# Side-chain edits in a nanobody modelled against a lipocalin-like protein

The surface covered by the nanobody (VHH) consisted of β-strands and adjoining loops on a lipocalin-like domain-containing protein from a Saprospiraceae bacterium. It mixed acidic side chains with small hydrophobic patches and exposed backbone.

Target sequence: MRIVVLCLFVLTLVSCNRDPHVSSAMVVGAWEVVSAERNGKETETLNGAYFEFGDNGTMTSNYLGEDETSLFSVNDAMIKQVRPDQSEIDFKVEKMIPDTMILATSIQTIPFRFVMRKINSEHEAN

Starting nanobody: DVQLQESGGGLVQAGGSLRLSCAASGSISSFLIVGWWRQAPGKEREFVARITKGGSILLADSVKGRFTISIDSAENTLALQMNRLKPEDTAVYYCFAQRGGTYWGQGTQVTVSS

In silico complex, binder last:
């Protein structure tokens, strides 16, 4: 008679792999906003938005309405923006694959979510 | 240093067509994103269309199926073909180009009469 403790084999219930691996090299480049949500609802007001992350630690974007150059850093699955007025905005990287990045943030308690696609200068192989 | 100049605006009957052009003083293909915004009297400016250096196109929902955006590299121009125009398309149309910031044209008036 064998009492097999098979219940222990399910102890490998590891945490969900929800946080992508993100390095600054993956973030560097120009990104177009394909779609956005404001307060959980899709919006067109961000259709003209872009993000440009430089390899010199600067970013340029108009997502707040006007063009602004600021500093950024990448740590874990987070991008930290430091604006010229020294205020900080944290973006959680919810998805990162070569041509797609999804960012989530909160601005004055309003959640925003950006679905972005990398702008490829050689996509059409000119 | 970049200068953008729109042309092709005017008065058109509802259901008609117009083609807007935007000429750039520098190479238009050097920008990451080029496109069009519009502003009607008493309203906030509204996104219309853009095309990226890689050829990706985005149109506002209100103009999908009616407007077409393109770049003519030989003429160094951005174009907006506007078909089946409606009175609500009446606005000043602004060309924009983006590379480390945004450059704007002076605008061209489009008026659609019913």
């Amino acid at each position: 008679m064998r009492i097999v403790v098979l219940c222990l084999f399910v102890l490998t219930l590891v945490s969900c792999n929800r946080d992508p691996h993100v390095s600054s090299a993956m973030v560097v480049g120009a990104w177009e906003v394909v779609s956005a949500e404001r307060n959980g609802k899709e919006t067109e007001t961000l259709n003209g938005a872009y993000f440009e992350f430089g390899d010199n630690g600067t970013m340029t974007s108009n997502y707040l309405g006007e063009d602004e150059t600021s500093l950024f850093s990448v740590n874990d699955a987070m991008i930290k923006q430091v604006r010229p007025d020294q205020s900080e905005i944290d973006f959680k990287v919810e998805k990162m694959i070569p041509d797609t990045m999804i960012l989530a943030t909160s601005i004055q308690t309003i959640p925003f979510r950006f679905v972005m696609r990398k702008i490829n200068s050689e996509h059409e192989a000119n | 240093d970049v200068q953008l100049q729109e042309s092709g605006g005017g008065l058109v009957q509802a259901g008609g067509s117009l083609r807007l052009s935007c000429a750039a003083s520098g190479s238009i293909s050097s920008f990451l994103i080029v496109g069009w915004w519009r502003q009607a009297p008493g309203k906030e400016r509204e996104f219309v269309a853009r095309i990226t250096k890689g050829g990706s196109i985005l149109l506002a929902d209100s103009v999908k199926g009616r407007f077409t955006i393109s770049i003519d590299s030989a003429e160094n121009t951005l174009a907006l073909q506007m078909n089946r125009l409606k009175p609500e398309d009446t606005a000043v149309y602004y060309c924009f180009a983006q590379r480390g910031g945004t450059y704007w044209g002076q605008g061209t008036q489009v008026t659609v009469s019913s």

Nothing was measured experimentally: all structures were predicted, and every effect was judged from the computed interface. Each variant carried one edit and was compared with the working design, the best one up to that point. Numbering runs sequentially along each chain and follows no antibody scheme. Edited residues always belong to the binder.

## CDR2 and CDR3 side chains and turns

The first edit, Lys53 to Pro, replaced a CDR2 side chain that rested against target Ser121. The variant underperformed in silico, and the model could not place it confidently on the target. Proline restricts the backbone and lacks an amide hydrogen, either of which may have disturbed this turn.

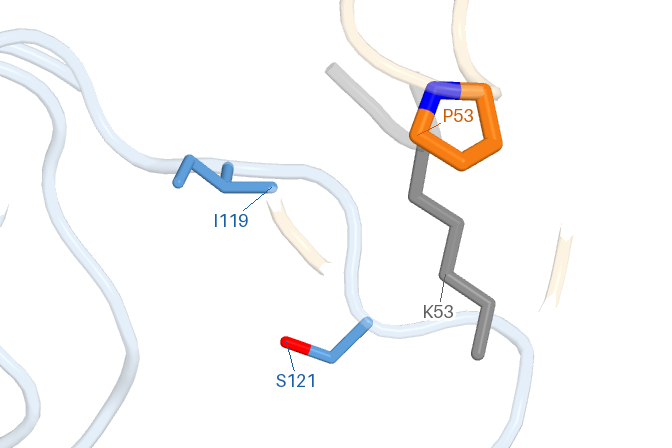
Lys53 to Pro near target Ile119 and Ser121, with the old side chain in gray, the new one in orange and target residues in blue. Each close-up shows one of several predicted models, with close polar atoms joined by dashes; the text goes by what most predictions agree on, which may be fewer bonds.

In CDR3, Gly101 to His put a ring where the binder had only grazed target Tyr50 and Asp67. This was expected to hurt. No reliable binding geometry emerged, perhaps because the loop needed the backbone freedom of glycine.

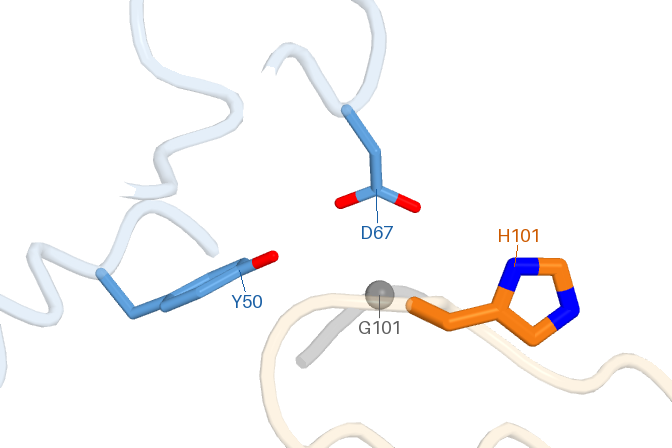
Gly101 to His, laid onto the earlier design's pose, with target Tyr50 and Asp67.

Gly54 to Val altered a CDR2 residue in faint contact with target Ile119, Asn120, His123 and Glu124. The variant was predicted to bind worse, and its placement was uncertain. Glycines in turns often adopt backbone angles that β-branched valine tolerates poorly, which may have applied here.

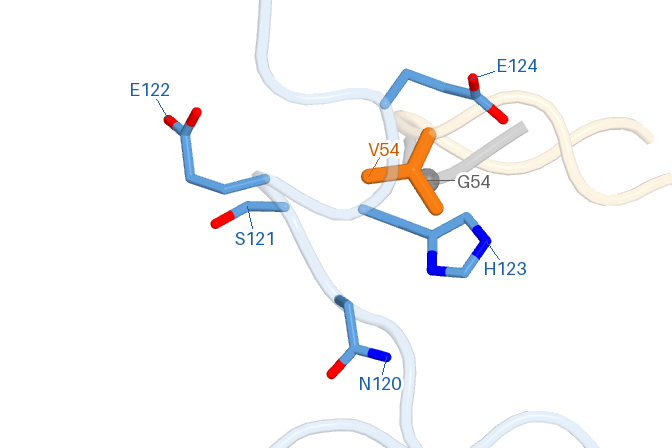
Gly54 to Val, overlaid on the earlier design's pose, beside target residues Asn120 to Glu124.

Gly101 to Ser tested a small polar group at the position that skimmed target Tyr50 and Asp67. By the model, this variant was far less likely to bind, and it had no dependable pose. Because serine cost more than the larger histidine, bulk alone seemed an insufficient explanation.

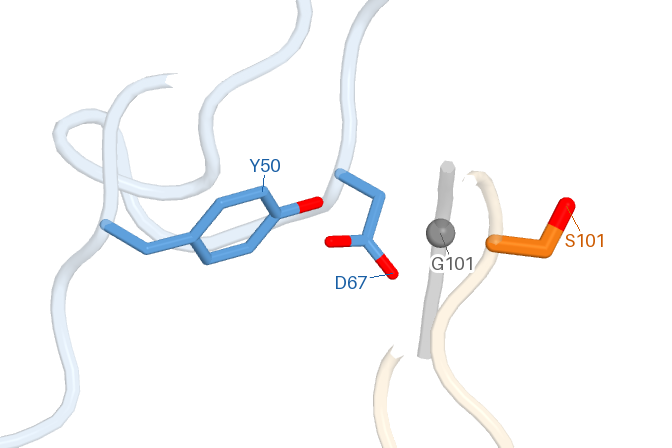
Gly101 to Ser, superimposed on the earlier design's pose, with target Tyr50 and Asp67.

Arg50 to Asn changed a CDR2 residue that lay against target Glu32 and formed a salt bridge with it. The edit was predicted to destabilize the complex severely, and the binder's position became unclear. Short, neutral asparagine presumably lacked both the reach and the charge to pair with the carboxylate.

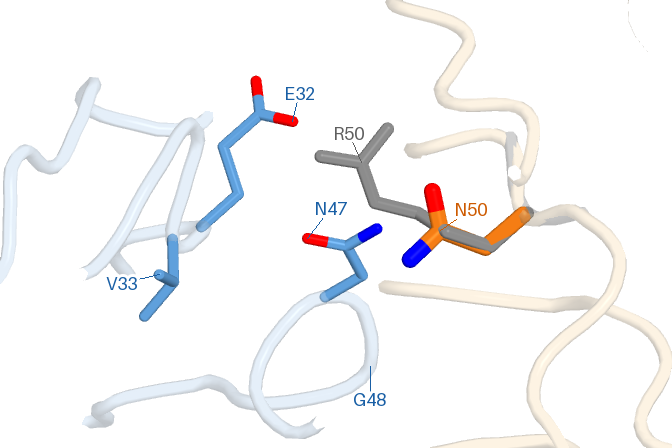
Arg50 to Asn, shown on the earlier design's pose, with target Glu32, Val33, Asn47 and Gly48.

Lys53 to Ser shortened the side chain that leaned on target Ser121. This variant outperformed the starting nanobody in silico and became the working design. Ser53 formed a hydrogen bond to the backbone of target Asn120. A short polar residue probably suited this exposed loop better than flexible lysine, without imposing the constraints of proline.

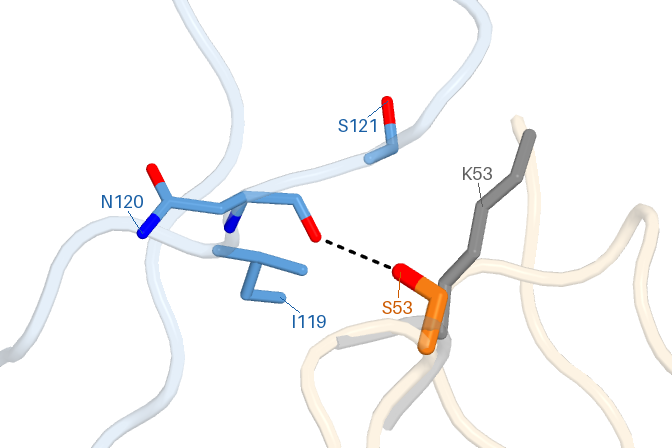
Lys53 to Ser beside target Ile119, Asn120 and Ser121.

Arg99 to Phe removed a CDR3 charge that made only marginal contact with target Glu52. Binding was predicted to be much worse, with no trustworthy arrangement of the two chains. So slight a contact did not explain the size of the loss, although arginine may have offered longer-range attraction to the acidic surface.

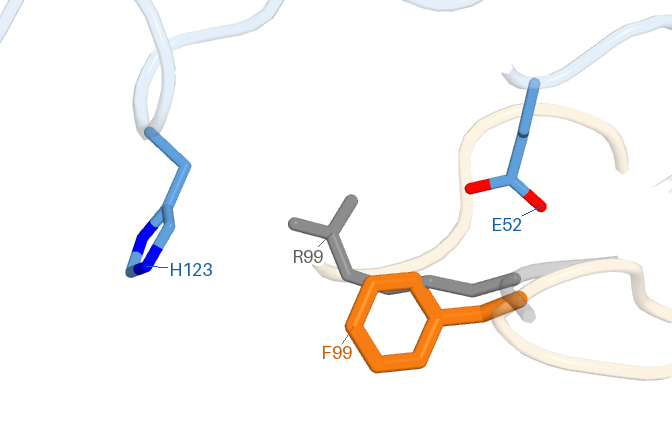
Arg99 to Phe, placed on the earlier design's pose, with target Glu52 and His123.

## The surface around target Glu32 and Ile119

In CDR1, Ile33 to Met exchanged a branched side chain that sat against target Ile119 for an unbranched one. The edit was expected to hurt, and the model did not settle on a pose. The more rigid isoleucine may have fitted this hydrophobic contact better.

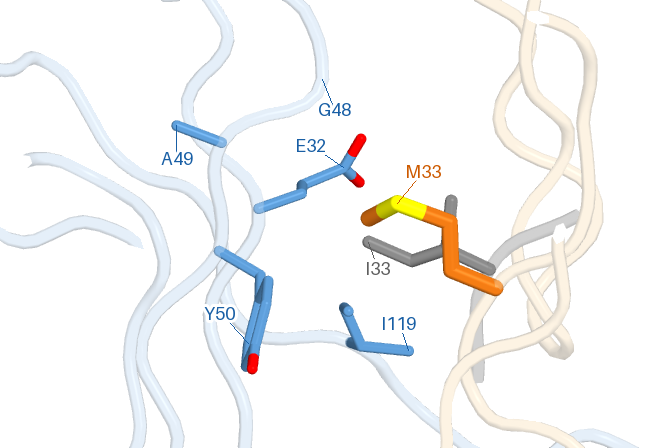
Ile33 to Met among target Glu32, Gly48, Ala49, Tyr50 and Ile119.

Arg50 to Lys substituted another basic residue for the arginine that formed the salt bridge with target Glu32. The variant was predicted to bind far better and replaced the working design, carrying Ser53 with it. Lys50 retained the bridge, nestled against Glu32 and donated hydrogen bonds to the backbone of target Val33 and Asn47.

Nearby, binder Ile33 gained contact with target Glu32 and binder Trp37 with target Gly48. Binder Phe47 lost its contact with Gly48, and binder Ser56 its hydrogen bond to Glu32. Together with the asparagine result, this suggested a site that needed a long, positive side chain and accommodated a compact ammonium group better than a broad guanidinium.

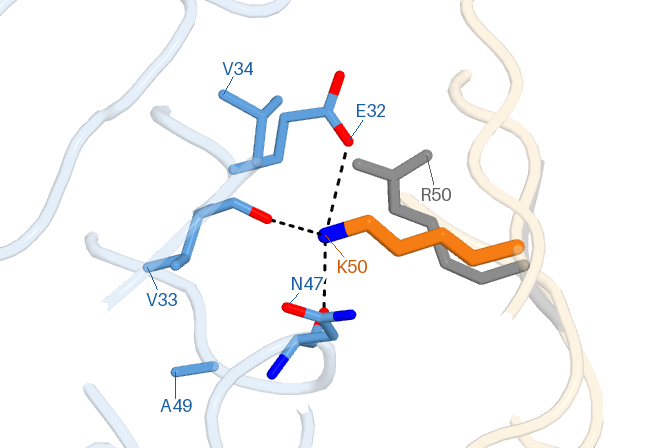
Arg50 to Lys with target Glu32, Val33, Val34, Asn47 and Ala49.

Ile33 to Met was tried again in this background, where the isoleucine touched both Glu32 and Ile119 of the target. It underperformed in silico. Methionine left Ile119 and only brushed target Glu32, Gly48, Ala49 and Tyr50. Binder Ser56 recovered its hydrogen bond to Glu32, but binder Trp37 lost target Gly48, and binder Gly101 lost a backbone hydrogen bond to Tyr50. Both methionine variants thus pointed to shape mattering beyond hydrophobicity.

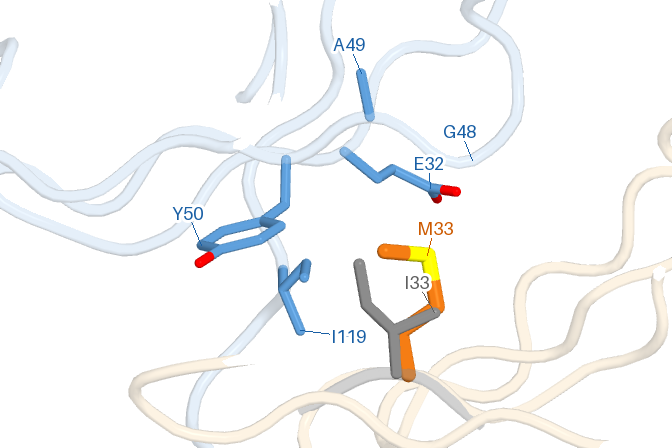
Ile33 to Met in the Lys50 background, with target Glu32, Gly48, Ala49, Tyr50 and Ile119.

## CDR3 along target Tyr50 and Glu52

Gly101 to Thr changed a residue whose backbone, in the working design, was hydrogen-bonded to target Tyr50. The model rated the variant far less likely to bind and gave it no convincing pose. A β-branched residue may have prevented the loop from presenting its backbone to the target.

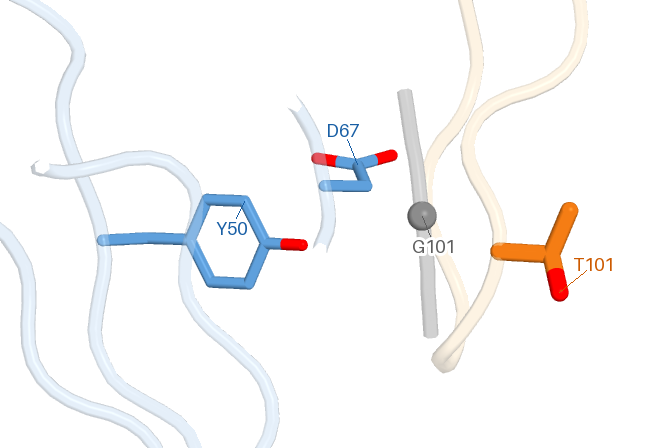
Gly101 to Thr next to target Tyr50 and Asp67.

Gly101 to Phe placed an aromatic ring at the same backbone contact with target Tyr50. This was predicted to destabilize the complex greatly, and the docking was unresolved. Small, large, polar and nonpolar replacements had now all been disfavored, consistent with a conformation or a close approach that only glycine allowed.

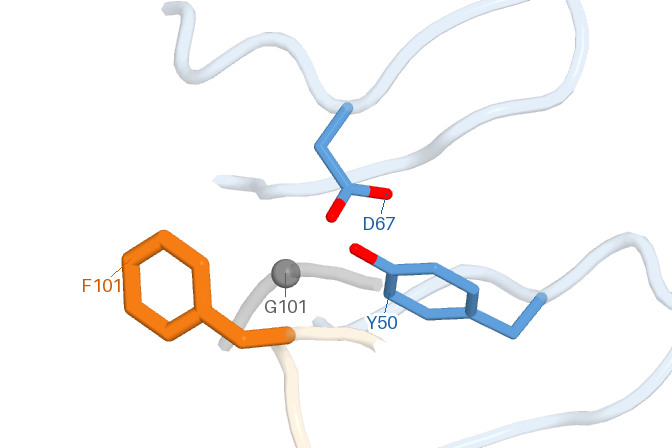
Gly101 to Phe next to target Tyr50 and Asp67.

One residue earlier, Gly100 to Asn added a side chain where the binder's backbone was hydrogen-bonded to target Glu52. Predicted binding was essentially unchanged, and the edit was not kept. The backbone bond persisted and the amide added no contact, suggesting that this position had more latitude than its neighbor.

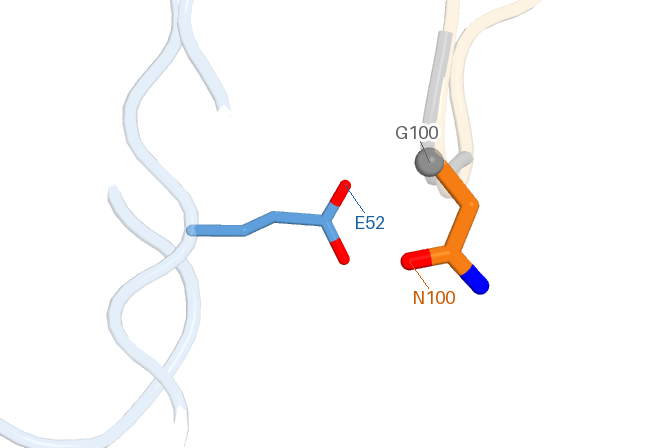
Gly100 to Asn near target Glu52.

## Loop contacts on either side of target Glu32

Thr52 to Asn altered a CDR2 residue that lay against target Glu32 and Ile119. The edit was expected to help, and it joined Lys50 and Ser53 in the working design. Asn52 preserved both contacts and added a hydrogen bond to Glu32, probably because its amide reached farther than the threonine hydroxyl. Binder Ile33 traded target Glu32 for Tyr50, binder Ser56 came to rest on target Arg117, and binder Asp61 no longer pressed against target Glu44.

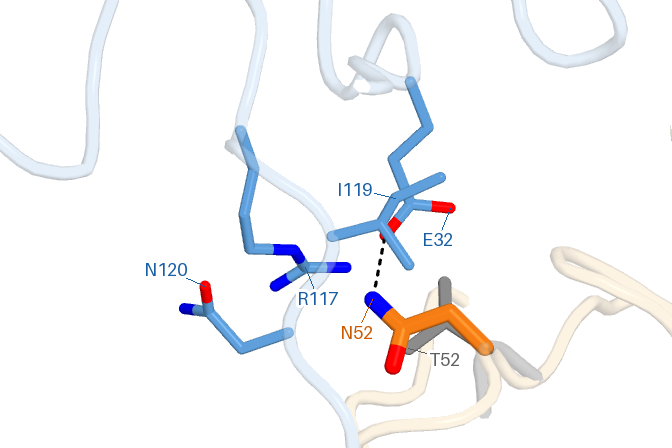
Thr52 to Asn with target Glu32, Arg117, Ile119 and Asn120.

Gly100 to Leu introduced a hydrophobic group at the CDR3 backbone contact with target Glu52. This variant was predicted to bind worse. The hydrogen bond survived and leucine settled against Glu52, while binder Ile33 lost its contact with target Tyr50. Since asparagine had been tolerated, the cost may have come from covering a carboxylate with nonpolar bulk.

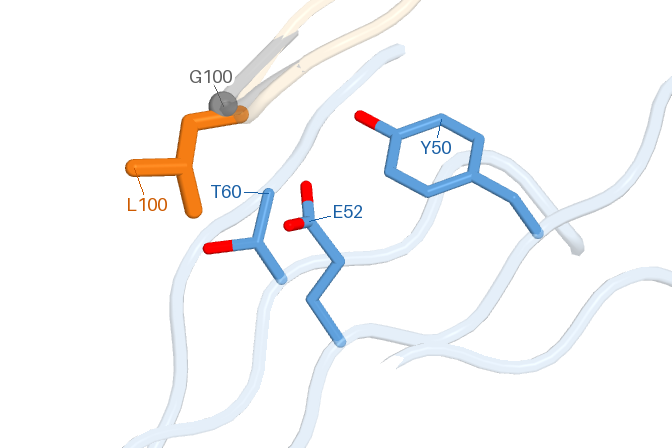
Gly100 to Leu near target Tyr50, Glu52 and Thr60.

Ile57 to Leu swapped isomers at a CDR2 position that scarcely reached target Arg117. The variant performed about equally in silico and was not carried forward. Leu57 formed a backbone hydrogen bond to Arg117 without evident benefit, perhaps because a bond at the exposed rim merely replaced one to water.

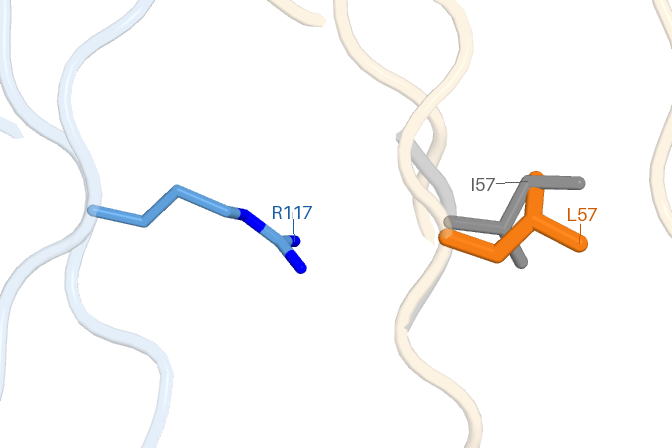
Ile57 to Leu beside target Arg117.

Gln98 to Ala truncated a CDR3 side chain that rested on target Tyr50 and hydrogen-bonded to the backbone of target Gly48. By the model, the variant was less likely to bind. Alanine still touched Tyr50, but the hydrogen bond was gone. Binder Ile33 shifted from Tyr50 to target Glu32, while binder Lys50 and Phe96 gained packing against target Asn47 and Gly48, respectively. That repacking apparently did not compensate for the lost polar anchor.

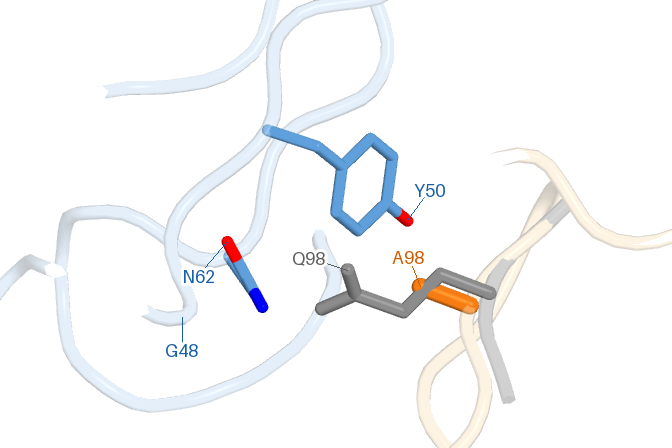
Gln98 to Ala with target Gly48, Tyr50 and Asn62.

## The flanks near target Glu44 and Ala30

Leu59 to Asp placed a negative charge at a CDR2 position only loosely in touch with target Glu44. It was expected neither to help nor to hurt, and leucine was retained. Aspartate remained just as peripheral, presumably too distant or too solvated for repulsion to matter.

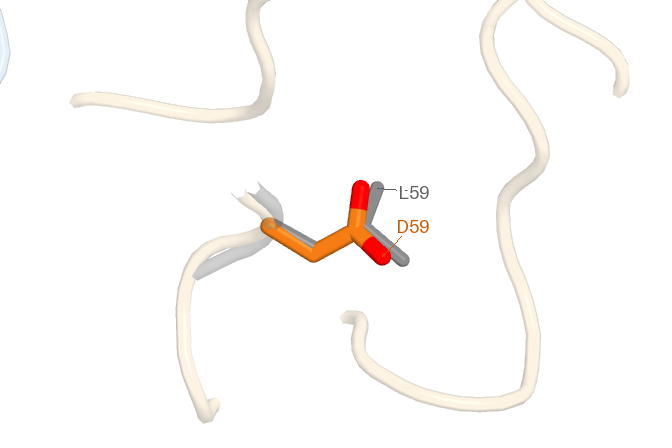
Leu59 to Asp, with no target residue close enough to be drawn.

Leu32 to Phe enlarged a CDR1 side chain that lay against target Ala30, Glu52 and Ile119. The edit was predicted to destabilize the complex. Phenylalanine kept the same partners, but binder Ile33 moved from target Tyr50 to Glu32, binder Ser56 lost target Arg117, and binder Asp61 pressed against target Glu44 again. These shifts reversed those that had accompanied Asn52, so the ring may have nudged the binder into a less favorable fit.

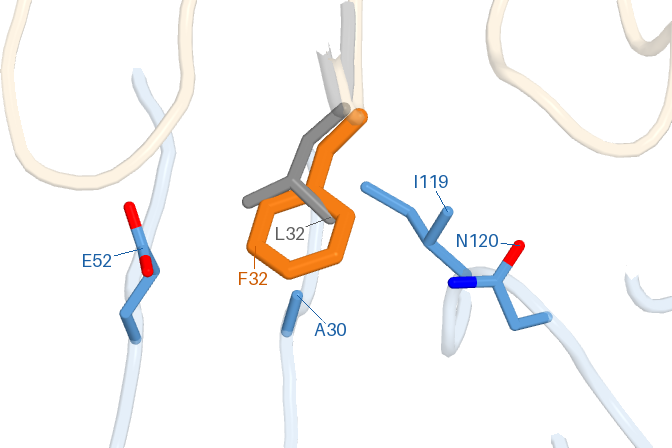
Leu32 to Phe with target Ala30, Glu52, Ile119 and Asn120.

## What the predictions favored at this surface

The best design combined Arg50 to Lys, Thr52 to Asn and Lys53 to Ser. It was predicted to bind far better than the starting nanobody, and its interface was modelled with confidence.

Final nanobody: DVQLQESGGGLVQAGGSLRLSCAASGSISSFLIVGWWRQAPGKEREFVAKINSGGSILLADSVKGRFTISIDSAENTLALQMNRLKPEDTAVYYCFAQRGGTYWGQGTQVTVSS

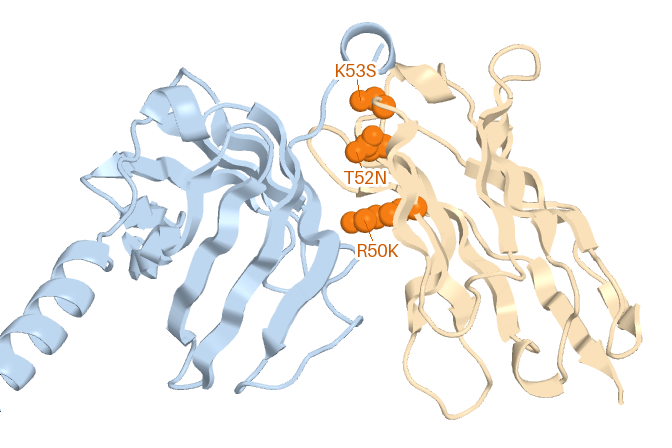
The whole final complex, with the target in pale blue, the binder in pale orange and side chains that differ from the start as orange spheres.

The predictions favored a polar center built around target Glu32. Lysine at binder position 50 supplied the positive charge while also reaching the backbone of target Val33 and Asn47, and asparagine at 52 added a neutral hydrogen-bond donor. Serine was preferred at 53, although in the final model it was the backbone of binder Gly54 that bonded to target Asn120.

Beside this center, the model favored branched aliphatic residues: binder Leu32 against target Ala30, Glu52 and Ile119, and binder Ile33 against target Tyr50 and Ile119. In CDR3, it favored Gln98 for reaching the backbone of target Gly48, arginine at 99, glycine or asparagine at 100, and only glycine among the residues tried at 101. Binder Trp37, Phe47, Leu58, Asp61 and Thr102 also met the target but were never varied, while positions 57 and 59 tolerated the edits tested.

The predictions argued against removing the binder's charge at 50 or 99, shortening Gln98, replacing Gly54 or Gly101, and placing proline at 53. They also disfavored phenylalanine at 32, methionine at 33 and leucine at 100. Overall, this target was predicted to reward well-placed hydrogen-bond donors and a close backbone approach more than added hydrophobic bulk.